The target is a bacterial GIY-YIG domain-containing protein: MKLMKIFYVYILASKKDGFLYTGLTSDLPKRIWEHKEGVAEGHTKSYSIKRLVYYEIHDTFEQAEIREKRIKRWRREWKDRLVEERNPEWNDLYSEICK

The starting antibody Fv, numbered sequentially along each chain: VH: EVQLVESGGGLVQPGGSLRLSCAASGFDFSDFWMNWVRQAPGKGLEWVGEILDELDDYTTHYAESVKGRFTISRDDSKNSLYLQMNSLKTEDTAVYYCARDSRPSDSDNDDDYEDDPWGQGTTVTVSS VL: DIVMTQTPLSLSVTPGQPASISCKSSQSLLGYGDYAELNWVLQKPGQSPQRLIYDVSNRDSGVPDRFSGSGSGTDFTLKISRVEAEDVGVYYCMQFDFLTTFGQGTKLEIK

All structures here are computer models, and the effects on binding are predicted from them, not measured.

The first mutant, H:W33R/H:R103D, ranks lower than the starting design, which remains the template (H: and L: mark the antibody's heavy and light chains; target residues have no prefix). In the template, H:W33 lies against K72 and R73, while H:R103 hydrogen-bonds to the W74 backbone and rests against the like-charged R75. The mutant cannot be placed reliably, but an arginine beside K72 and R73 could cost more than an aspartate near R75 recovers.

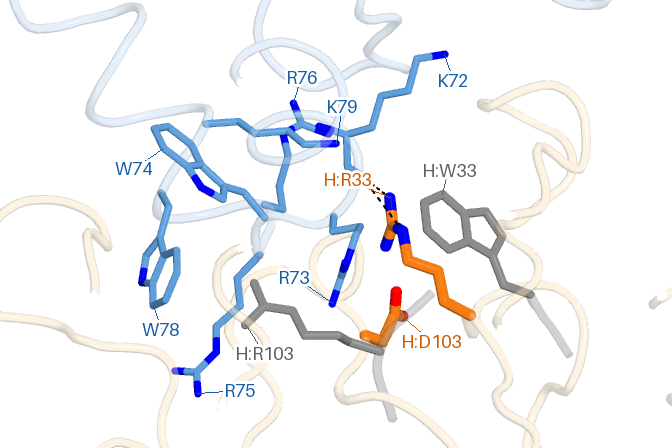
H:W33R/H:R103D, with old side chains in gray, new ones in orange, and target residues including K72, R73, W74 and R75 in blue. Here and below, any dashes link polar atoms that lie close in one sampled model; a bond that most other predictions lack is treated as absent in the text.

H:E50Q/H:D56F gives a predicted loss. It removes the charges behind the salt bridges from H:E50 to R73 and from H:D56 to K72. No dependable model shows the replacements, but this basic patch probably prefers acidic partners.

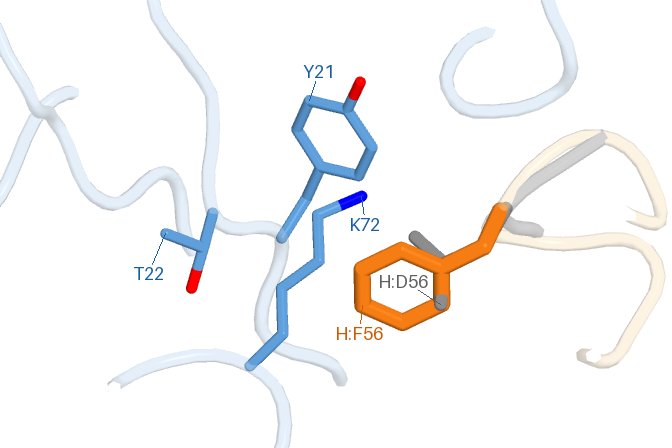
H:D56F overlaid on the template's pose, near Y21, T22 and K72.

H:W33D/L:E37D is predicted to be severely damaging, and its binding geometry is uncertain. Aspartate might seem to suit K72 and R73, yet it lacks the broad ring that H:W33 lays against them. Shortening L:E37 may also cost its contact with W78, so the blame cannot be assigned to one site.

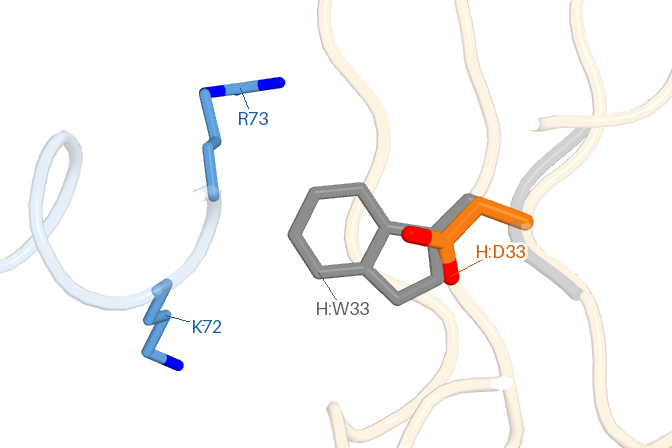
H:W33D beside K72 and R73, superimposed on the template's pose.

The calculation disfavors H:Y113F/L:Y32R and yields no reliable complex. H:Y113 rests on R75, and phenylalanine keeps its ring. The more drastic change is at L:Y32, where a ring lying against W78 and R81 becomes a positive side chain that R81 may repel.

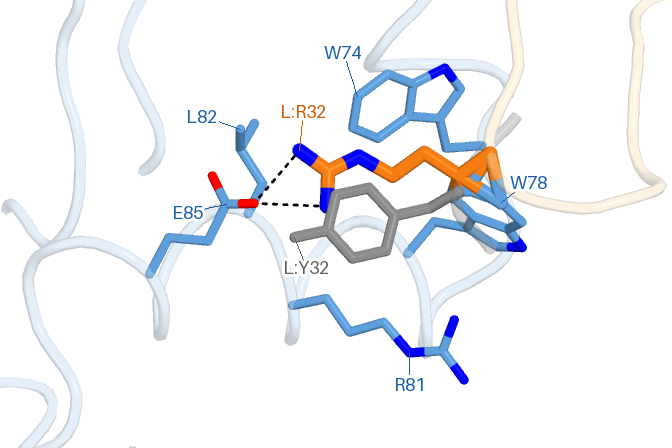
L:Y32R with W74, W78, R81, L82 and E85.

H:E54T/H:D57N ranks lower. Neither original residue touches the target consistently, and the mutant's placement is unresolved, so contacts do not explain the result. Losing negative charge near a basic target is one possible cause.

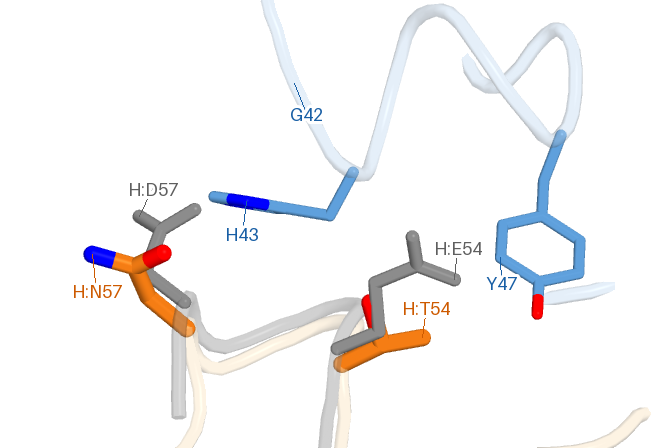
H:E54T/H:D57N near G42, H43 and Y47.

H:D106E/L:G31Y is predicted to be tolerated, with no clear change, and the template stays. H:D106 contacts L20 and forms a salt bridge with K79, whereas the longer glutamate lies against F19. L:G31 only grazes W78, and its tyrosine replacement finds no lasting partner, although neighboring L:L30 now meets W74.

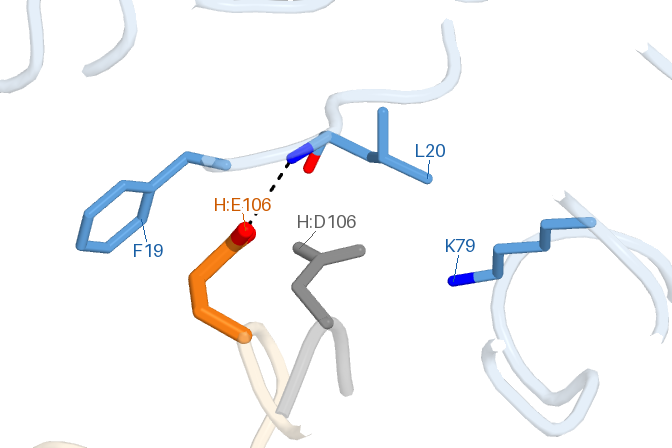
H:D106E with F19, L20 and K79.

H:D106L/L:F98L brings a predicted gain and becomes the template. H:L106 gives up L20 and the K79 salt bridge for F19, a natural partner for a nonpolar side chain. L:L98 keeps the phenylalanine's contact with K69, and H:R103 adds packing against R73. Leucine may suit F19 better than glutamate does, though the light-chain mutation could also contribute.

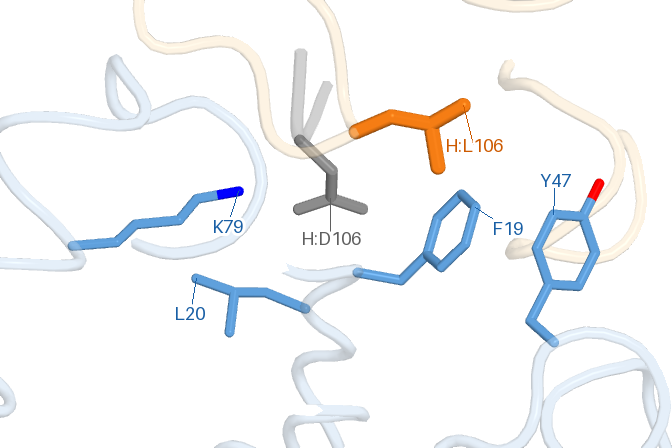
H:D106L among F19, L20, Y47 and K79.

With H:E50Q/L:E37Y, the predicted loss is large and no trustworthy structure emerges. Glutamine again removes the charge that pairs with R73. In the current template L:E37 sits against R73, W74 and W78, where a bulky tyrosine may not fit.

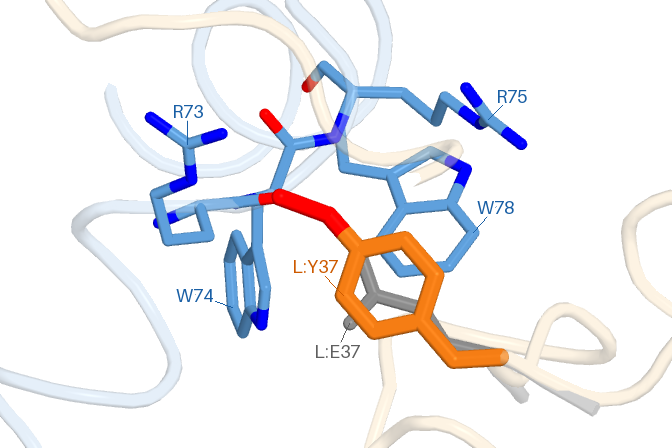
L:E37Y with R73, W74, R75 and W78.

H:N109Y/H:D111R ranks about level with the template and is not kept. Unlike the asparagine, H:Y109 engages the target, leaning on R76 and hydrogen-bonding to D80, while position H:111 trades a glancing contact with R75 for one with Y47. Elsewhere, H:L55 gains H43 and a backbone hydrogen bond to Y21 but loses Y47, H:L106 reaches I49, and H:E54 lets go of H43 and Y47. These shifts plausibly cancel.

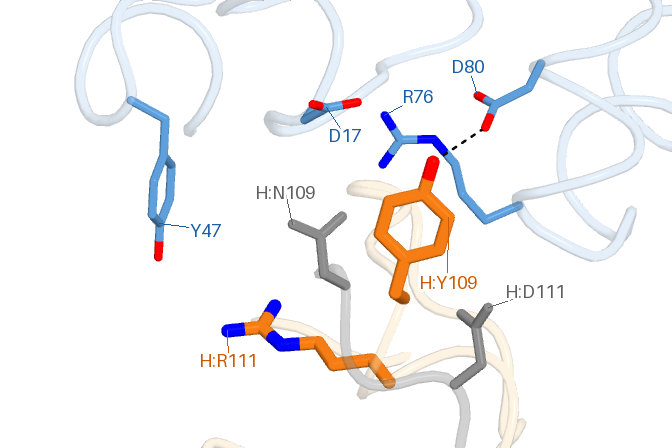
H:N109Y/H:D111R near D17, Y47, R76 and D80, with the template overlaid on the mutant's pose.

H:R103Y/L:E37R is strongly disfavored by the calculation. In the template, H:R103 hydrogen-bonds to the R73 backbone and runs along R73, W74 and R75, with L:E37 against the same segment. The mutant's contacts are uncertain, but reversing the charge at L:37 so near these arginines could be repulsive.

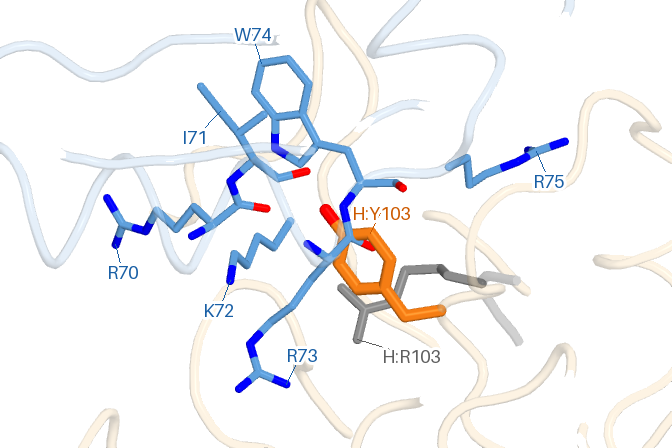
H:R103Y placed on the template's pose, beside target residues R70 through R75.

H:L55K/H:D56L ranks far lower, with no convincing bound arrangement. H:L55 normally nestles among Y21, T44, Y47 and I49, and H:D56 pairs with K72. The likely mismatch runs both ways: a charge enters a largely nonpolar patch, while a nonpolar residue replaces a lysine's acidic partner.

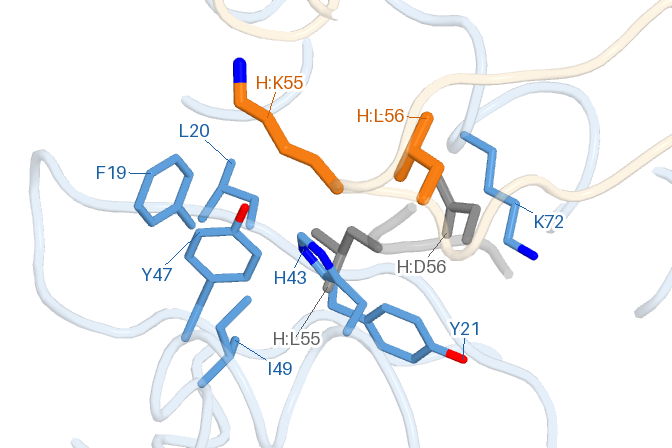
H:L55K/H:D56L with Y21, H43, Y47, I49 and K72.

H:S107T/L:Y35N is predicted to be advantageous, and both mutations join the template. Where serine only brushes D17, G18 and R76, H:T107 hydrogen-bonds to R76 and the D17 backbone, perhaps because its branched side chain steadies the hydroxyl. L:N35 loses the tyrosine's hydrogen bond to R81 but stays against W78, and the L:L30 backbone gains a hydrogen bond to W74. Either mutation could drive the improvement.

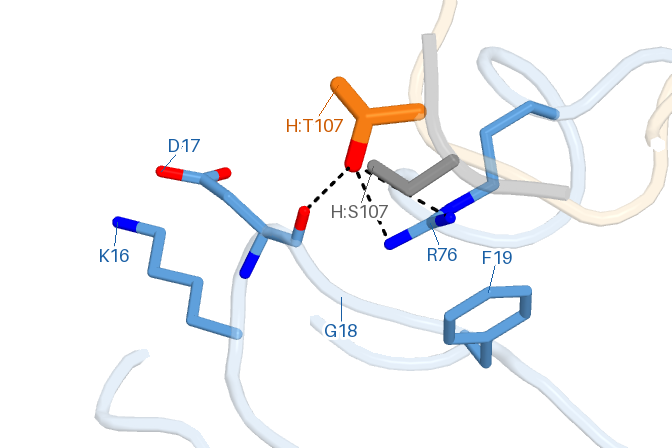
H:S107T beside K16, D17, G18, F19 and R76.

For H:E50D/L:E37K, the calculation returns a large loss and no settled pose. Aspartate keeps the charge of H:E50 but may be too short to reach R73. L:K37 replaces a glutamate lying against W74 and W78, again putting positive charge where nearby target arginines could repel it.

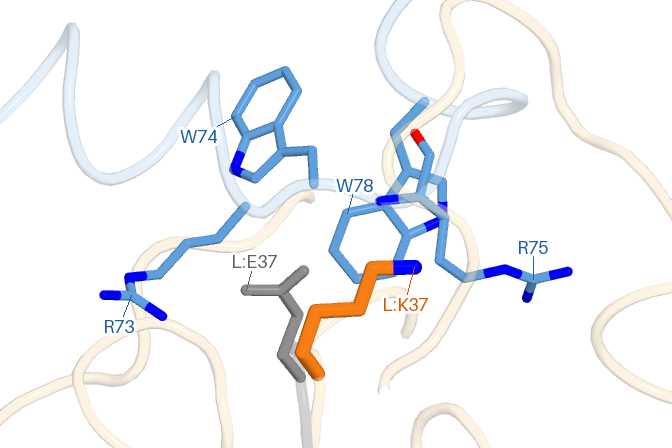
L:E37K overlaid on the template's pose, with R73, W74, R75 and W78.

H:L55I/L:L98Y is predicted to be damaging. H:L55 spans Y21, H43, T44, Y47 and I49, whereas isoleucine, which branches closer to the backbone, retains only Y21. L:Y98 contacts K69 instead of the leucine's R70, and the L:L30 hydrogen bond to W74 disappears. Shape therefore seems to matter at H:55, although the two mutations are not separated.

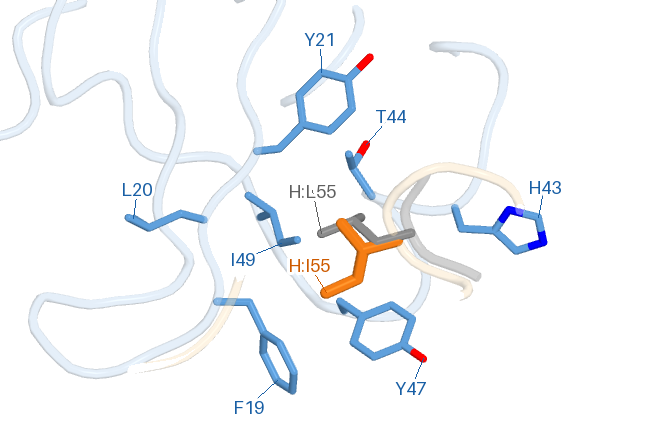
H:L55I with Y21, H43, T44, Y47 and I49.

H:R103H/L:E37L ranks higher and takes over as the template. H:H103 has no steady partner, giving up the arginine's hydrogen bond to the R73 backbone but also its close approach to that residue's positive charge. L:L37 lies against R73, R75 and W78, where glutamate meets W74 and W78. L:F96 also reaches R75, while H:D56 loses packing against K72 but keeps its salt bridge. Reduced repulsion and nonpolar packing along the arginine side chains may both help.

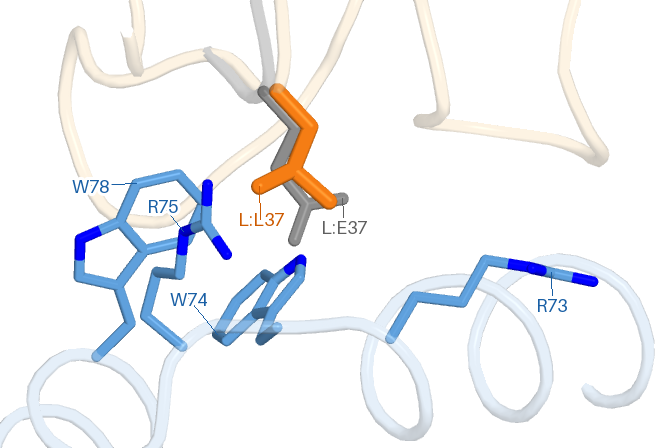
L:E37L among R73, W74, R75 and W78.

H:H103R/H:D108E produces a predicted loss and is set aside. The restored arginine recovers its hydrogen bond and packing at R73, along with the like-charge encounter. H:E108 touches G18, where aspartate has no stable contact; H:L106 gains Y47, and L:Q27 hydrogen-bonds to R70. However, H:L55 slips off Y47 and I49, and H:D57 loses its hydrogen bond to H43. These losses and the renewed repulsion may outweigh the additions.

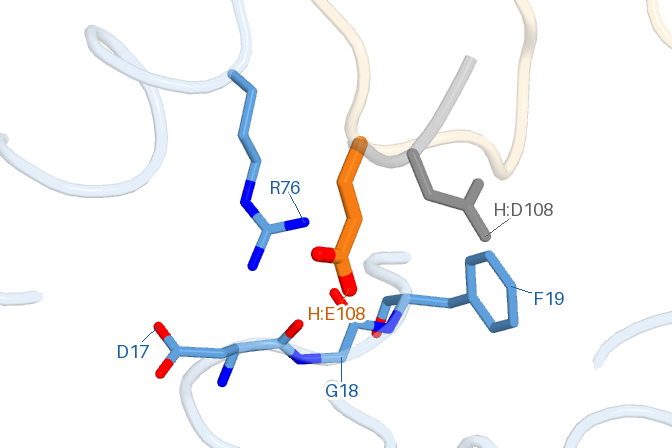
H:D108E near D17, G18, F19 and R76, with the template superimposed on the mutant's pose.

The best design of the series carries H:R103H/H:D106L/H:S107T/L:Y35N/L:E37L/L:F98L. It ranks far higher than the start, and its interface is predicted with confidence.

Its sequence is: VH: EVQLVESGGGLVQPGGSLRLSCAASGFDFSDFWMNWVRQAPGKGLEWVGEILDELDDYTTHYAESVKGRFTISRDDSKNSLYLQMNSLKTEDTAVYYCARDSHPSLTDNDDDYEDDPWGQGTTVTVSS VL: DIVMTQTPLSLSVTPGQPASISCKSSQSLLGYGDNALLNWVLQKPGQSPQRLIYDVSNRDSGVPDRFSGSGSGTDFTLKISRVEAEDVGVYYCMQFDLLTTFGQGTKLEIK

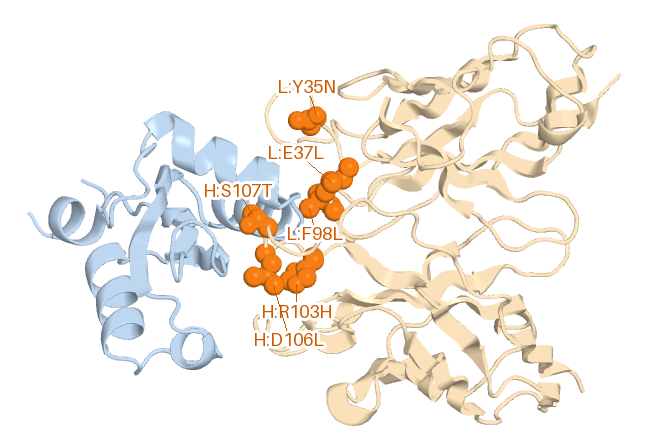
The whole final complex, with the target in pale blue, the antibody in pale orange and side chains that differ from the start as orange spheres.

Against this target, the predictions favor acidic residues facing the basic stretch from R70 to R75: L:D97 with R70, H:D56 with K72, H:E50 with R73 and L:D55 with R75. Aromatic rings supply broad contact, with H:W33 on K72 and R73, H:Y113 on R75, and L:Y32 along the helix bearing W78, R81 and E85.

They also favor leucine at H:55 for the patch around Y21 and Y47, at H:106 for F19, at L:37 for R73, R75 and W78, and at L:98 for R70. Small polar residues fit at H:107 beside R76 and at L:35 beside W78, and histidine appears preferable to arginine at H:103.

The calculations argue against positive charge at H:33, H:55, L:32 or L:37, aspartate at H:33, tyrosine or aspartate at L:37, and isoleucine at H:55. They likewise disfavor shortening H:E50 or neutralizing the acids at H:50, H:54, H:56 and H:57. Because every mutant changes two residues, each single-position preference remains an inference.